# Nanobody mutations against a hemerythrin-like domain-containing protein

The target was a hemerythrin-like domain-containing protein from Actinomycetota, or possibly one domain of it.

Target sequence: MCSYCGCKDIDLIGRYMDEHEQLVNELGILRRACDKQDLDAVQAACAHLAGLMQPHFDSEERSLFAVLREDEDFTEHVDDLCAEHGDLWGLFDAVKQGDFGGYKAFEDRLRVHMDREDNGLFPAAAVSLDGPSWERIMELA

Starting nanobody, numbered sequentially and not by an antibody scheme: EVQLVESGGGLVQAGESLRLSCAASGSIFDADFIGWYRQPPGKQREGVAAILIGDLAAYAESVKGRFAISKANAKNTVYLQMNSLRPEDTAVYYCKVFLGRDEYWGQGTQVTVSS

All structures and changes in binding described here were computed, and none was confirmed by experiment.

## Variant 1: A58S

Binder A58, in CDR2, rested against target F74. Once A58S was made, the binder was predicted to grip the target far more loosely than the starting design did.

No reliable bound structure emerged. Serine adds only a hydroxyl, so the cost may have come from placing a polar group without a partner against an aromatic ring. The starting sequence remained the working design.

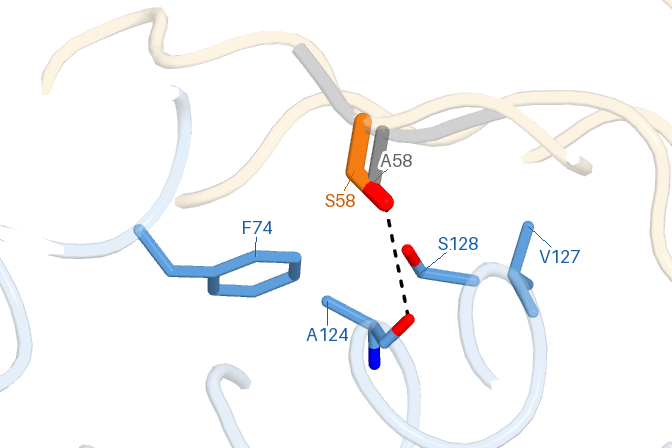
A58S, with the old side chain in gray, the new one in orange, and target F74, A124, V127 and S128 in blue. Only one of the repeated predictions is pictured each time, with dashes for its possible hydrogen bonds; some don't hold up in repeat predictions, and the text doesn't count them.

## Variant 2: L56H + R101K + E103Y

Binder L56, in CDR2, lay against target D73, F74 and H77. In CDR3, R101 sat near the like-charged target R111, and E103 grazed target C2. With these mutations, the predicted hold on the target loosened sharply, and they were dropped.

The binder could not be placed with confidence, so no new contacts explained the loss, and no single mutation could be blamed.

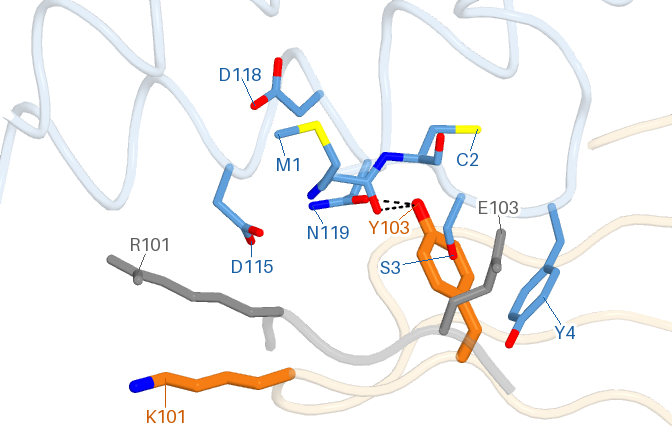
E103Y and R101K, with target M1, C2, S3, Y4, D115, D118 and N119.

## Variant 3: L52H + A58Y + G100S

In CDR2, L52 touched target H77, G120 and A124, and A58 touched target F74. In CDR3, G100 made a backbone hydrogen bond to target N119. According to the model, the three mutations together likely diminished binding greatly, and none was kept.

The bound arrangement was uncertain. A more polar residue at 52, crowding at 58 or reduced backbone freedom at 100 could each have contributed.

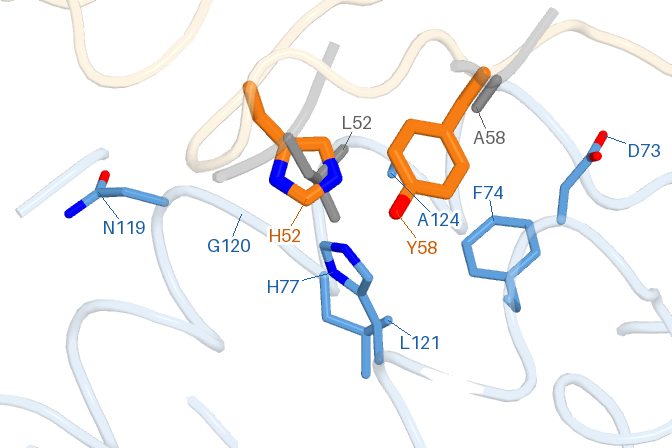
L52H and A58Y, with target residues including F74, H77, G120 and A124.

## Variant 4: L56F

The CDR2 leucine contacted target D73, F74 and H77. In the prediction, L56F was close to a non-event for binding, and leucine stayed.

Phenylalanine met the same target residues, which suggested that the larger ring found nothing more to use.

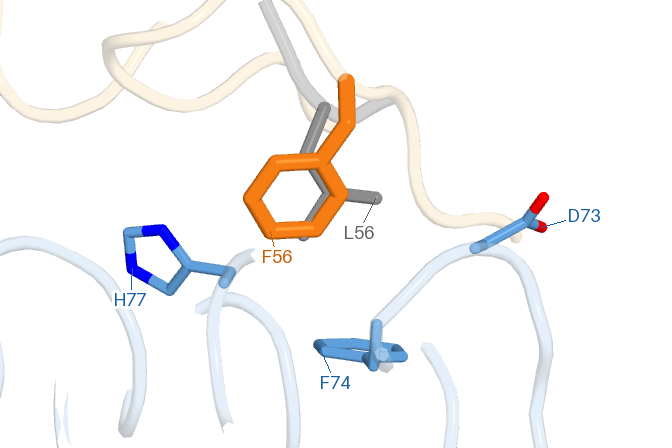
L56F beside target D73, F74 and H77.

## Variant 5: A58T

The methyl group of binder A58 lay on target F74. Once A58T was made, the binder was expected to grip more loosely than the working design, so alanine was retained.

Threonine touched target F74 and A124, and binder L52 also reached target F74. These added contacts did not explain the loss. The hydroxyl or the branched shape may have fitted this nonpolar patch poorly.

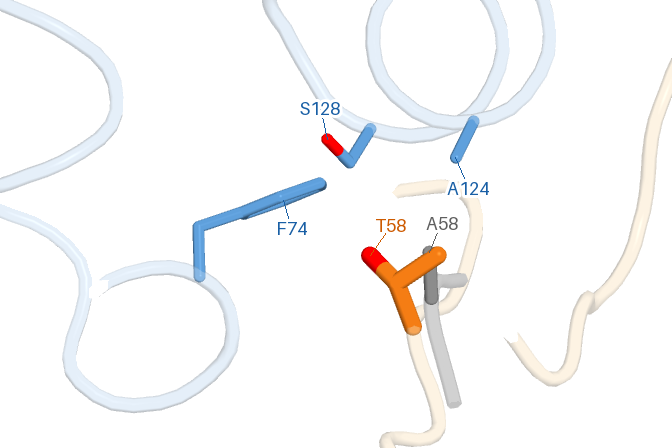
A58T with target F74, A124 and S128.

## Variant 6: F98A

Binder F98, in CDR3, leaned on target N119. With F98A, the modelled hold loosened, and the mutation was set aside.

Alanine still touched target N119, so the contacts gave no clear explanation. In this sequence, the ring may have covered more surface or helped to support CDR3.

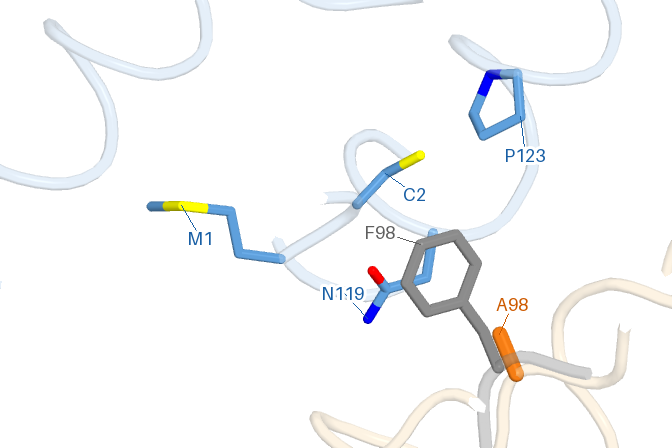
F98A with target M1, C2, N119 and P123.

## Variant 7: F33K

Binder F33, in CDR1, covered target G120 and P123. The model indicated that F33K likely weakened binding severely, and phenylalanine stayed.

No dependable complex was obtained. Glycine and proline offer a shallow, uncharged surface that suits an aromatic ring, and a flexible, charged lysine was probably a poor substitute.

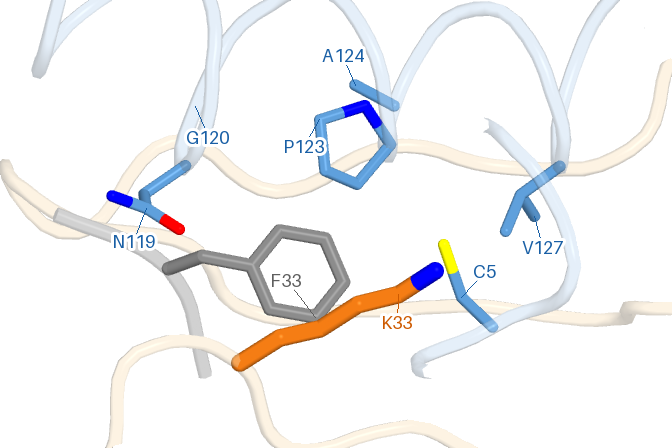
F33K with target C5, N119, G120, P123, A124 and V127.

## Variant 8: I53D

Binder I53, in CDR2, only brushed target H77. I53D came out as a predicted gain for binding and entered the working design.

Aspartate also only brushed target H77, so direct contacts did not account for the gain. Its negative charge may have suited the nearby target R116, or a polar residue may have been more comfortable at the edge of the interface.

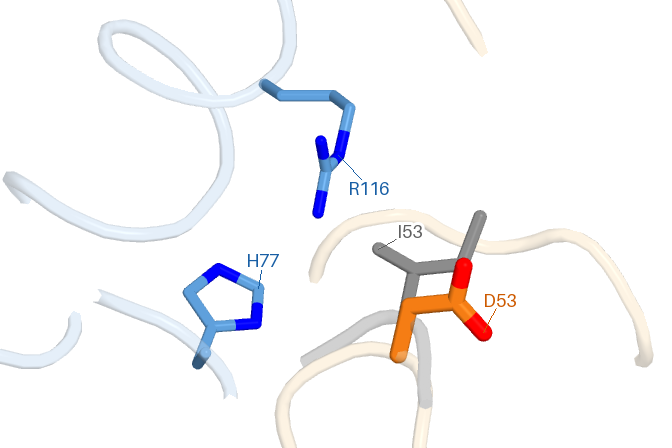
I53D with target H77 and R116.

## Variant 9: A58H

Binder A58 still sat against target F74. Once A58H was made, the binder was predicted to grip about as tightly as the working design, which was left unchanged.

Histidine touched target D73 and F74. Binder L52 gained contact with target F74 while binder L56 lost it, and framework R45 picked up target Y4. These shifts may have roughly cancelled.

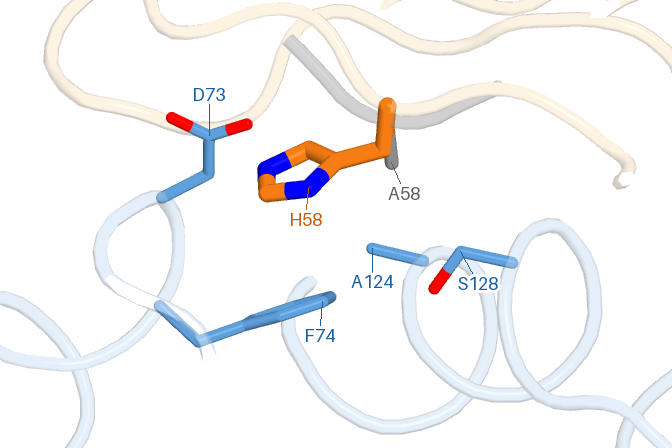
A58H with target D73, F74, A124 and S128.

## Variant 10: F33I

In the working design, F33 lay across target G120, P123 and A124. With F33I, the computed hold became far looser, and the mutation was discarded.

The model found no convincing placement for the binder. Since isoleucine and lysine both fared badly, hydrophobicity alone seemed insufficient, and the broad, flat ring probably mattered.

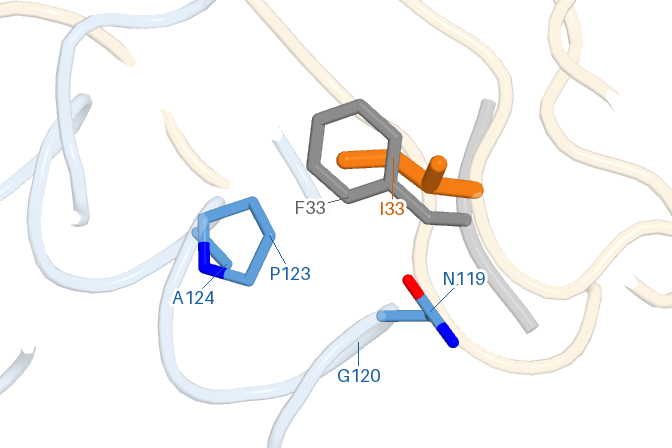
F33I with target N119, G120, P123 and A124.

## Variant 11: D55G

Binder D55, in CDR2, had no consistent contact with the target. According to the model, D55G likely enhanced binding, and the working design became I53D + D55G.

Glycine made no lasting contact either. Binder F33 lost target A124 and binder L52 lost target L121, so the contacts left the gain unexplained. Glycine may have eased the CDR2 turn, or removing a negative charge near binder D53 may have helped.

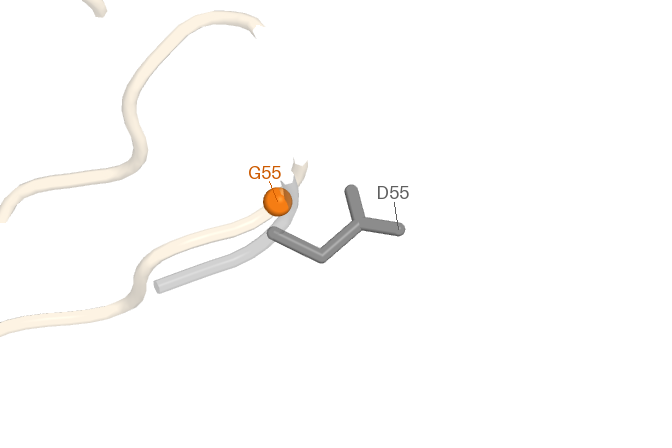
D55G, with no target residue close enough to be drawn.

## Variant 12: A58H

Binder A58, still touching target F74, was changed to histidine again, now with G55 in the loop. The prediction made A58H a large loss for binding, and alanine stayed.

Histidine again met target D73 and F74, and binder F33 regained target A124. This time, however, binder L56 lost target H77 as well as F74. The altered loop may have been less able to accommodate a large neighbour, turning a previously neutral mutation into a costly one.

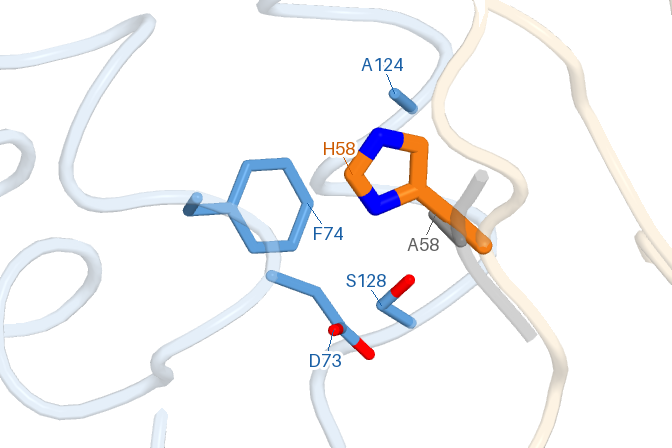
A58H beside target D73, F74, A124 and S128.

## Variant 13: G100P

Binder G100 hydrogen-bonded through its backbone to target N119. Once G100P was made, the expected grip was about as tight as that of the working design, and glycine was retained.

Proline, which has no backbone NH, lost that bond and only skimmed target D115 and N119. Binder R101 lost a salt bridge to target D115, and binder D32 came near that same negative charge. A new contact between binder F98 and target P123, or a stiffer loop, may have compensated.

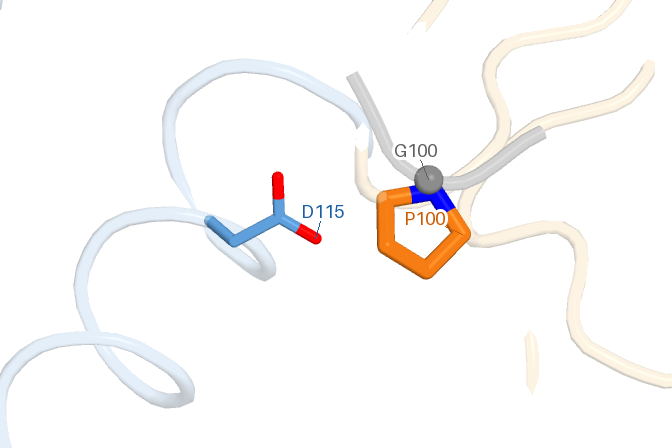
G100P with target D115.

## Variant 14: Y59R

Binder Y59, in CDR2, lightly touched target V127 and S128. With Y59R, the predicted hold was essentially unchanged, and the mutation was not carried forward.

Arginine grazed target D73, V127 and S128 without forming a salt bridge. The position was probably too peripheral for this change to matter.

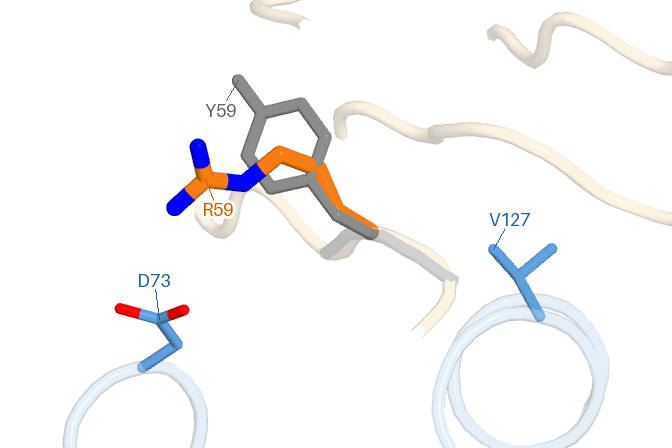
Y59R with target D73 and V127.

## Variant 15: L56F

Binder L56 still contacted target D73, F74 and H77, now alongside I53D + D55G. By the model's account, L56F likely diminished binding, and it was not adopted.

The ring kept the same partners, so the contacts did not show why an earlier neutral change had become a loss. The altered CDR2 may have tolerated bulk less well.

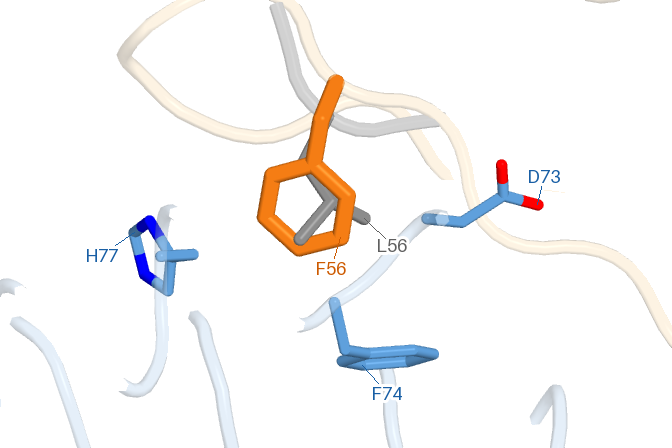
L56F with target D73, F74 and H77.

## Variant 16: D32N

Binder D32, in CDR1, rested on target N119. D32N was a computed gain for binding and joined I53D + D55G in the working design.

Asparagine hydrogen-bonded to the backbone of target D115. Binder D53 gained a backbone hydrogen bond to target H77 and a salt bridge with target R116, while binder R101 lost its salt bridge with target D115. The amide probably helped by supplying a hydrogen-bond donor and removing a negative charge near an acidic target residue.

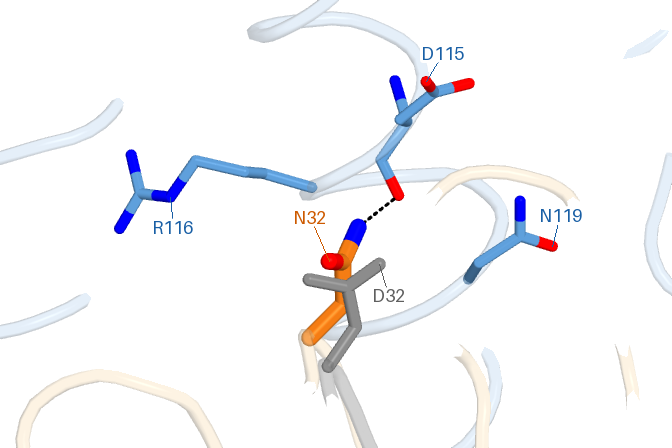
D32N with target D115, R116 and N119.

## Variant 17: L56G + A57K + F98G

In CDR2, L56 lay against target D73, F74 and H77, and A57 grazed target D73. In CDR3, F98 leaned on target N119. Once these mutations were made, the binder was predicted to grip more tightly than the working design, and all were kept.

Binder G56 and K57 made only glancing contact with target D73, as did binder G98 with target N119. Elsewhere, binder L52 gained target F74, binder A58 gained target A124, and binder D102 formed a backbone hydrogen bond to target N119.

Removing bulky side chains may have let both loops settle differently, and lysine may have complemented the charge of target D73. No mutation could be credited alone, and the earlier loss with F98A cautioned against assuming that a smaller residue at 98 helped.

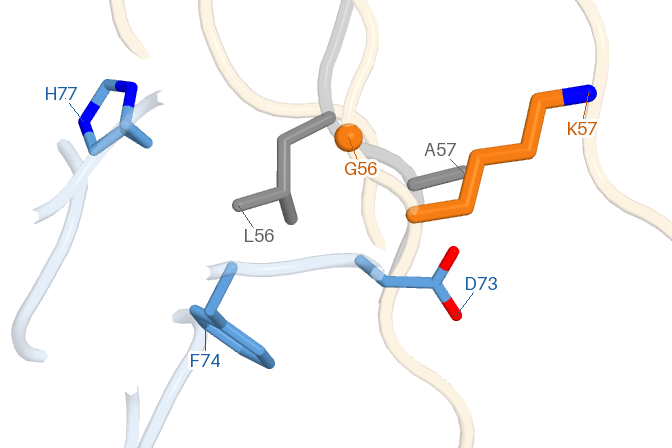
L56G and A57K with target D73, F74 and H77.

## D32N + I53D + D55G + L56G + A57K + F98G

This combination was the best design overall. It was predicted to bind far better than the start, and its interface was modelled with confidence.

Final sequence: EVQLVESGGGLVQAGESLRLSCAASGSIFDANFIGWYRQPPGKQREGVAAILDGGGKAYAESVKGRFAISKANAKNTVYLQMNSLRPEDTAVYYCKVGLGRDEYWGQGTQVTVSS

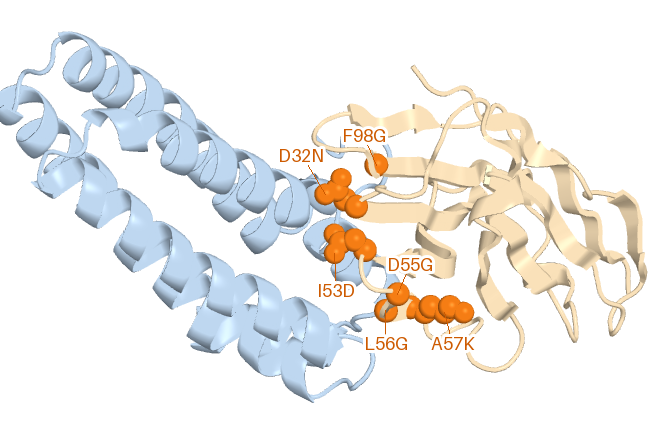
The whole final complex, with the target in pale blue, the binder in pale orange and the side chains that differ from the start as orange spheres.

## What the predictions favored

The predictions favored a nonpolar core against the target's helices. It comprised an aromatic ring at binder 33 over target G120, P123 and A124, leucine at binder 52 against target F74, H77, G120, L121 and A124, and a small alanine at binder 58 against target F74 and A124. Position 52 was changed only in combination, so its preference was less certain.

Around that core, they favored aspartate at binder 53 to pair with target R116, a neutral amide at binder 32 and glycine at binder 55. Binder G56, K57 and G98 were supported only as a set.

CDR3 contributed largely through its backbone, with G100 and D102 bonding to target N119 and R101 to target M1, although proline was tolerated at 100. Binder R101 also touched target D115, and binder E103 touched target C2 and bonded to the backbone of target S3. The framework aromatics Y37 and W105, which were never varied, together covered target Y4 and C5.

The predictions argued against replacing the ring at binder 33 with a charged or aliphatic side chain, putting polar or larger residues at 58, adding bulk at 56, and trimming 98 to alanine on its own. Neutral results in CDR2 did not carry over once neighbouring residues had changed.